# A nanobody interface with bacterial thioredoxin

## The starting design

The starting design is a nanobody of 115 residues that sits against bacterial thioredoxin with its three complementarity-determining regions (CDRs) and part of its framework. All structures and outcomes here are computed predictions, untested by experiment.

Target sequence: MASPNVIEFSETNFSQEVASGTLVVADFWAPWCGPCRQLSPVIDKIADQYAGKVKVGKVNVDENMELATKYDVATIPRIMLFKGNDQPIFLHVGTIDPTSLTKVIDQNI

Starting nanobody: QLQLVESGGGLVQAGGSMRLSCAASRNSEVHVAGWHRQAPGKQRELVAKILKDETDYADSVKGRFTISRDNTKNTVYLQMNSLKVEDTAVYYCAAWGRDDFRFYWGQGTQVTVSS

A model of the two together, with the target as the first chain:
């Protein structure tokens, strides 16, 4: 079961979420992507750990091709961090363990 | 490595029709596919996408453009009807590679609609 703290980002809400001033962690993924599914528990854990402090969510690239192209998402999975505007402040390609992601998040809160 | 090759572009009179094709180099490698266009001085925009049997269109082309897929030929089509001068652009097909999780662009095909 996916965590209830994981936001479903889409073309309709993404601009507002990244501009809010709260740190945003966005996981670009697709359901047919094995490595993306391996990352999913890490995203769930991070979302629960930072509930109320950081916005953690996923962008399904099948359904949000415009967002994926806007951010030049050439491979998935891909994690981007945003704070206050639509330019990412951090980019990670591929899977990442929760400890490494936590360190990056804490550096940017 | 997936290669996407567009064809079918060219010059057409306003009100006319044209069909673009996008052939993928390998069977079954393409998951979700779309057509984008870029007019001079504008940002590239998605005009149509197809995921399984579900299609979606930009408002500017709804009712005039139809995206379709022939899985036996590993080819995606864009049927463009009732063309307007504003549809003039380079048209790119794009797709997610199913086996390597990469996004691929074609090289583009010019569509020019004259009044």

Each chain is numbered sequentially, without an antibody scheme, and residues belong to the binder unless assigned to the target.

CDR3 supplies much of the interface. W96 lies against target W32, V61 and the loop from V73 to I76. F101 covers target W32, C33, P35 and I76, while F103 covers target M65, T69 and A74. In CDR1, H31 hydrogen-bonds to target W32, and V32 rests on target D62 and M65. CDR2 meets target D62 and E63, and the framework leans on the target helix carrying M65, E66 and T69. Each round edits the incumbent, the best design so far.

## Around target W32

The first round makes V30I/W96L, and predicted affinity falls sharply. V30 has no steady contact to lose, whereas W96 spans a broad, mostly nonpolar patch that leucine would struggle to cover. That is the likelier cause, although the edits come together and the variant cannot be placed reliably on the target.

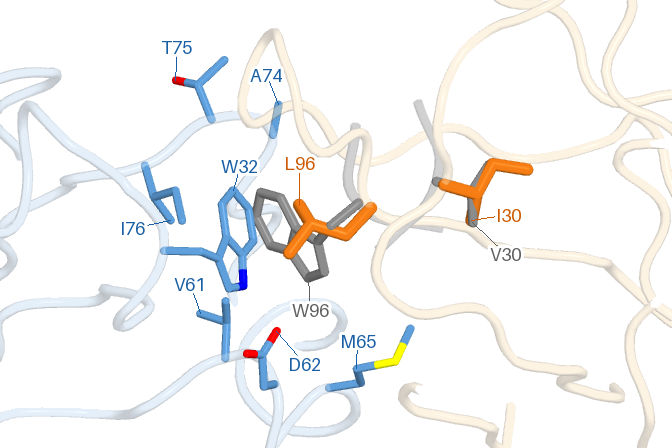
V30I/W96L near target W32, V61 and A74 to I76, with old side chains gray, new ones orange and target residues blue. Only one of the repeated predictions is pictured each time, with dashes for its possible hydrogen bonds; some don't hold up in repeat predictions, and the text doesn't count them.

R98W brings a predicted loss. The arginine in CDR3 only grazes target W32, while the tryptophan packs against it. The contacts do not explain the loss, but they show that added aromatic contact need not improve a design.

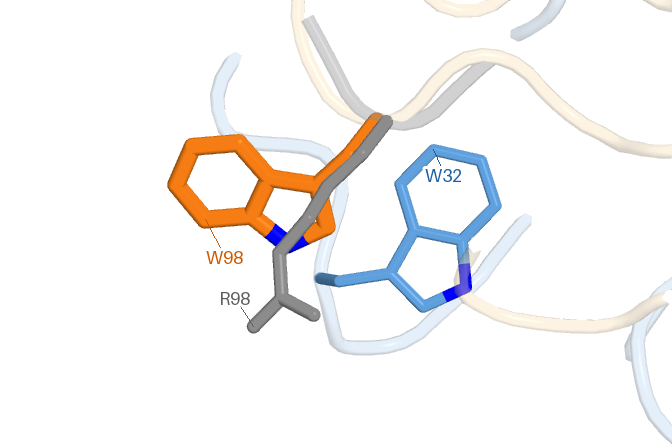
R98W beside target W32.

With H31S/L51N, predicted affinity rises greatly, and this variant replaces the starting design as incumbent. Serine keeps the histidine's hydrogen bond and packing with target W32 and adds a hydrogen bond to target D62, while R98 settles against target W32. In CDR2, N51 gives up most of the leucine's contact with target D62. A small hydroxyl side chain may fit between indole and carboxylate better than a ring does, though this round alone cannot separate the edits.

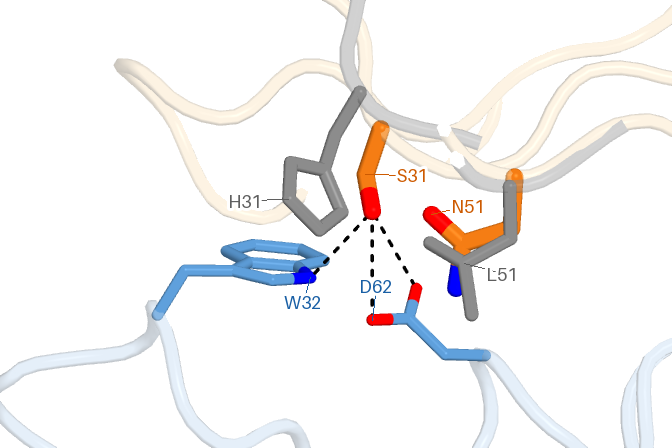
H31S/L51N with target W32 and D62.

## The CDR3 phenylalanines

G34A/F103R lowers predicted affinity. Position 34 stays marginal to target M65. R103 keeps the backbone hydrogen bond with target A74, and both it and H36 hydrogen-bond to target T69, but neither position still packs on target M65. The new polar contacts may be poor compensation for uncovering a hydrophobic methionine.

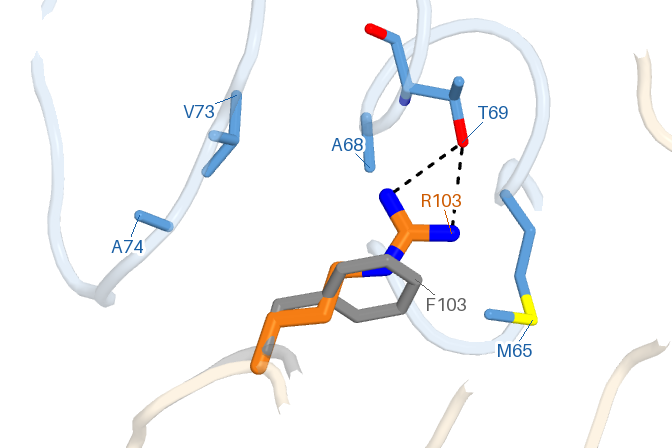
F103R among target M65, A68, T69, V73 and A74.

The pair S31K/F103H also gives a predicted loss. K31 has none of the serine's steady contacts. H103 holds on to target A74 but leaves target M65 and T69, and H36 leaves the methionine too. Salt bridges appear from K49 to target E11 and from R98 to target D62, yet apparently do not offset what is lost at the edited sites.

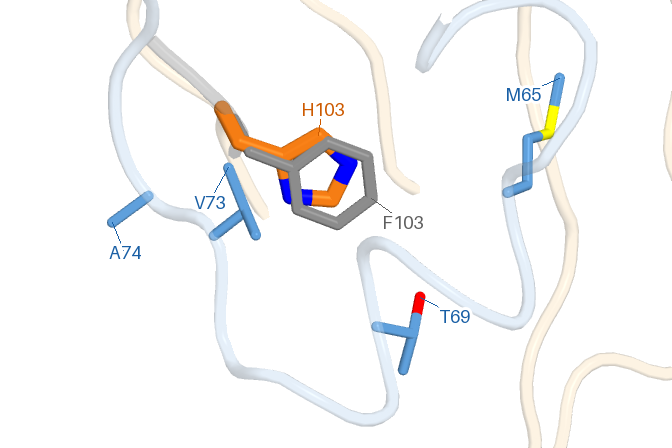
F103H among target M65, T69, V73 and A74.

F101L leaves predicted affinity about the same and is not carried forward. Leucine still packs on target W32, C33 and P35 and keeps the backbone hydrogen bond with target I76, losing only the packing on that residue. An aromatic ring therefore seems dispensable here.

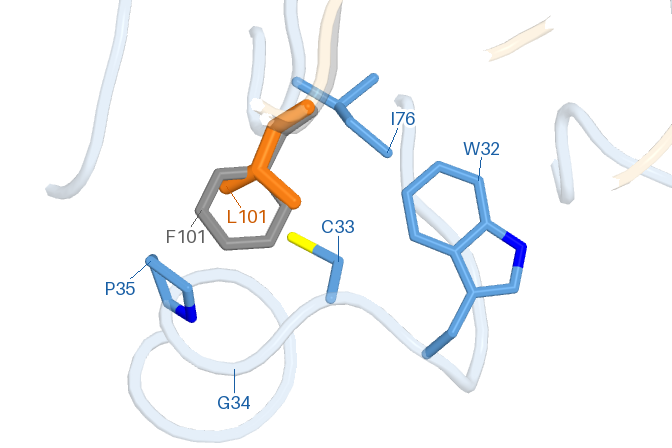
F101L against target W32 to P35 and I76.

## CDR1 and CDR3 over target W32, D62 and M65

After S31D/G97D, predicted affinity falls. D31 loses the hydrogen bonds to target W32 and D62, while D97, like the glycine, only brushes target W32. V32 slips off target M65 as L46 moves onto it. Repulsion between D31 and target D62 may contribute, as may the loss of glycine's flexibility in CDR3.

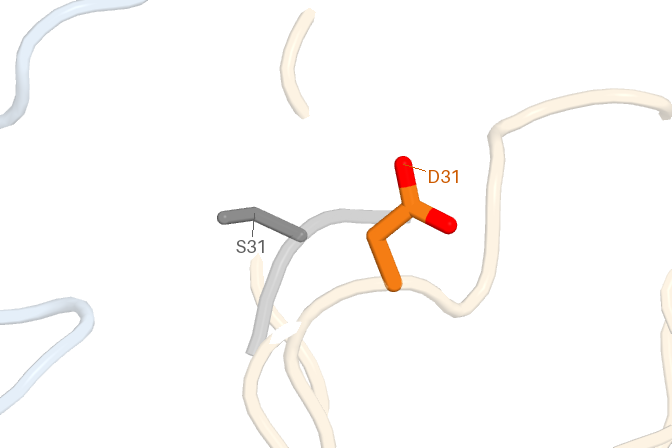
S31D, with the old binder laid onto the new pose.

A94V/R98E produces a large predicted loss. Valine packs on target M65, which alanine hardly reaches, and glutamate still lies against target W32. Elsewhere, K49 loses its packing on target M65 and F103 its packing on target T69. The extra bulk could displace these neighbours, or the charge reversal could be unwelcome near an acidic surface; the pair leaves this open.

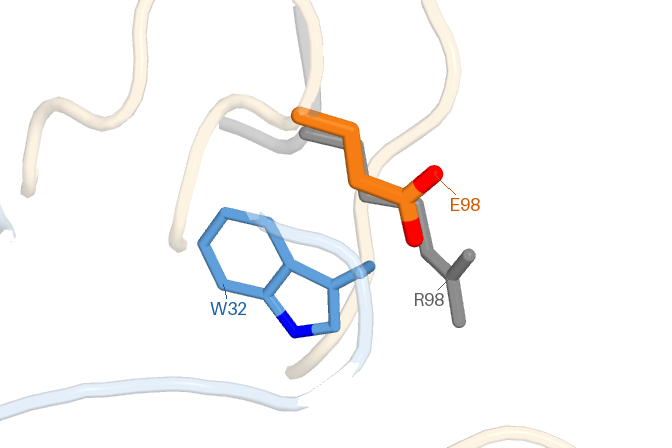
R98E beside target W32.

S31L/V32Y sends predicted affinity steeply down. No dependable pose emerges, so only the old contacts can guide an explanation. Leucine lacks the hydroxyl with which serine can bond to target W32 and D62, and tyrosine may be too large for the valine's place against target D62 and M65.

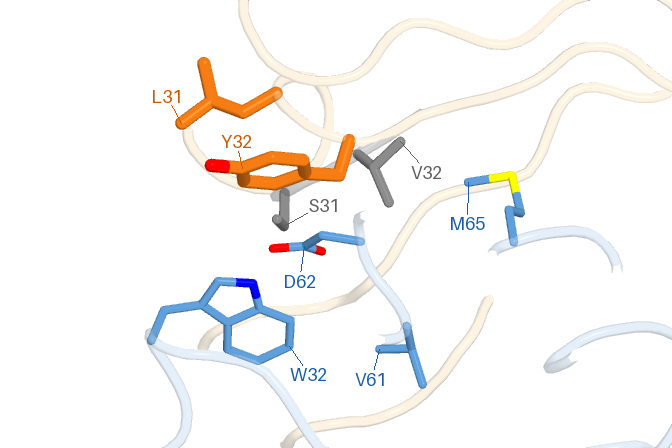
S31L/V32Y near target W32, V61, D62 and M65.

For S31N/R98T, the outcome is a predicted loss. Asparagine can form hydrogen bonds, yet it finds no lasting partner, which suggests that polarity alone is insufficient at position 31. T98 still packs on target W32 and N51 gains a hydrogen bond to the backbone of target D62, but V32 parts from target M65 and W96 from target A74.

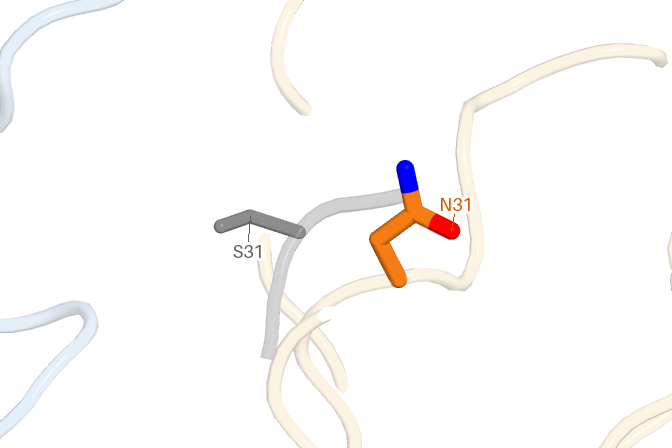
S31N, with the old binder superposed on the new pose.

W96T/F103Y cuts predicted affinity severely, leaving no trustworthy model of the complex. Threonine is far too small to replace the indole's contacts across target W32, V61 and V73 to I76. Tyrosine adds a hydroxyl to the ring that lies on target M65, T69 and A74. The first change is chemically more drastic, but either could contribute.

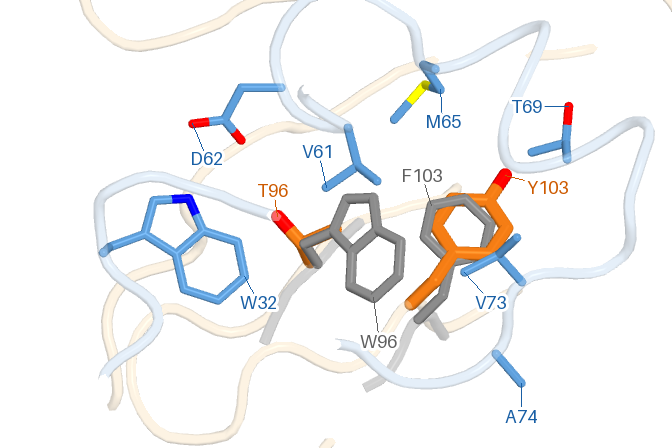
W96T/F103Y laid onto the earlier design's pose, near target W32, V61, M65, T69 and A74.

V32P/W96L likewise gives a large predicted loss. Proline preserves the packing on target D62 and M65, but L96 retains only target W32 from the tryptophan's broad footprint. S31 also loses its contacts, perhaps because the adjacent proline constrains CDR1. New packing of F103 on target V61 and A68 does not rescue the design.

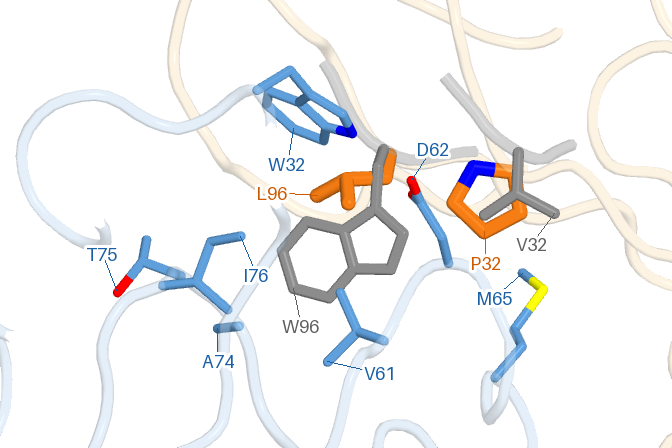
V32P/W96L near target W32, V61, D62, M65 and A74 to I76.

## CDR2 and the acidic loop

N51L raises predicted affinity and becomes the incumbent. The restored leucine packs on target D62, which asparagine scarcely meets, so even a charged residue seems to offer useful surface to a nonpolar neighbour. The incumbent now differs from the start only by H31S, which identifies that edit as the source of the earlier large predicted gain.

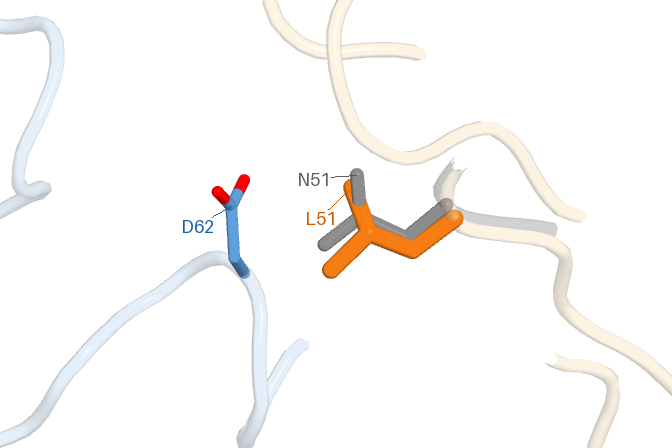
N51L beside target D62.

A33W/E54R yields a predicted gain, and both edits pass into the incumbent. E54 has no stable contact, whereas R54 forms a salt bridge with target E63. Replacing a negative charge with a positive one beside this acidic loop is a plausible explanation. W33 makes as little contact with target M65 as the alanine does, but it could act within the nanobody, so neither edit earns sole credit.

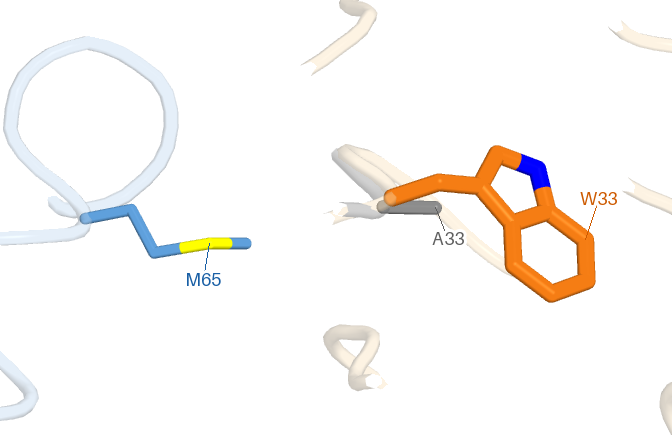
A33W near target M65.

## Glycines and packing positions in CDR1 and CDR3

Under S28V/G97V, predicted affinity is essentially unchanged, and the incumbent stands. Position 28 still has no steady contact, and position 97 remains at the fringe of target W32. K49 gains a hydrogen bond to the backbone of target D62 while F101 loses packing on target I76, with no evident net effect.

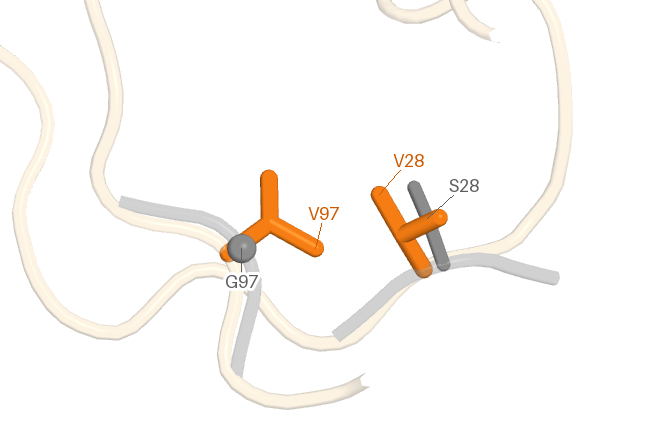
The S28V/G97V edits in close-up.

G34K causes a steep fall in predicted affinity. Glycine only skims target M65, and the lysine variant cannot be positioned with confidence. A long, charged side chain probably has no room near the methionine and the binder residues around it. A position with little contact is thus not necessarily free to change.

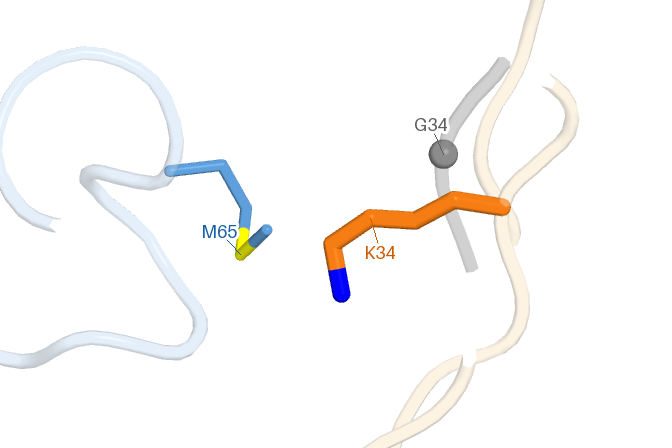
G34K near target M65.

With F101R, predicted affinity holds roughly level, and the incumbent keeps its phenylalanine. Arginine packs on target W32, C33 and P35 and preserves the backbone pairing with target I76, exchanging packing on that residue for another hydrogen bond to its backbone. As with leucine, main-chain bonding and a sizeable side chain appear sufficient.

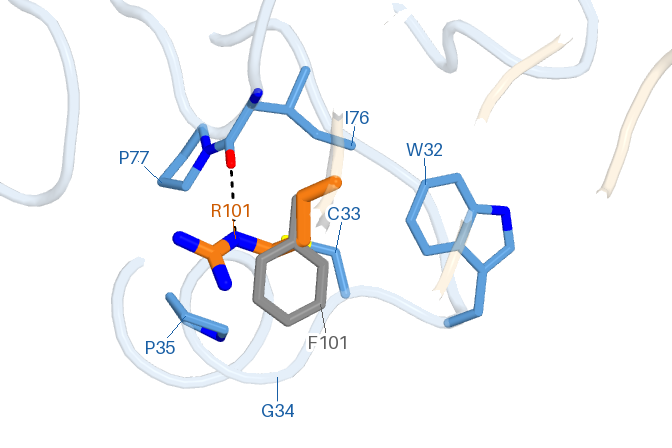
F101R against target W32 to P35, I76 and P77.

V32I results in a predicted loss. Both residues pack on target D62 and M65, so the contacts offer no explanation. The site may simply be too snug for an additional carbon.

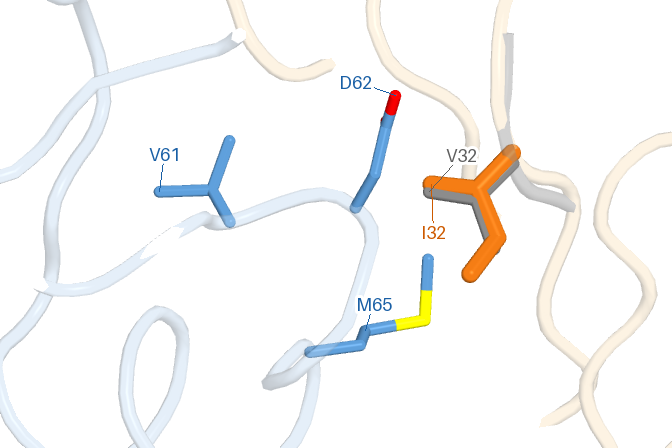
V32I among target V61, D62 and M65.

## The whole interface

The best design is the incumbent carrying H31S/A33W/E54R. Its predicted affinity is far above that of the start, and its interface is modelled with confidence.

Final nanobody: QLQLVESGGGLVQAGGSMRLSCAASRNSEVSVWGWHRQAPGKQRELVAKILKDRTDYADSVKGRFTISRDNTKNTVYLQMNSLKVEDTAVYYCAAWGRDDFRFYWGQGTQVTVSS

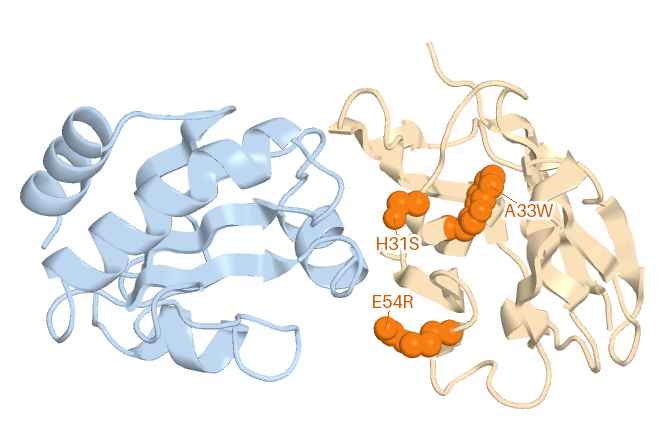
The final complex, with the target pale blue, the binder pale orange and the side chains of H31S/A33W/E54R as orange spheres.

The predictions favor a binder that covers thioredoxin's nonpolar surface with a large aromatic at position 96 and a hydrophobic ring at 103. Every variant replacing W96 or F103 loses predicted affinity, although each carries a second edit. The backbones of positions 101 and 103 pair with target I76 and A74, and the side chain at 101 can be phenylalanine, leucine or arginine.

Beside this core, the best-supported preference is for serine at 31, small and able to hydrogen-bond to both target W32 and D62. Single edits also favor valine over isoleucine at 32, leucine over asparagine at 51 and arginine over tryptophan at 98. Arginine at 54, facing target E63, is favored in combination with tryptophan at 33.

The predictions argue against shrinking W96, adding bulk at 31 or 32, and placing lysine at 34. They also disfavor designs that gain hydrogen bonds or salt bridges while giving up packing on target M65.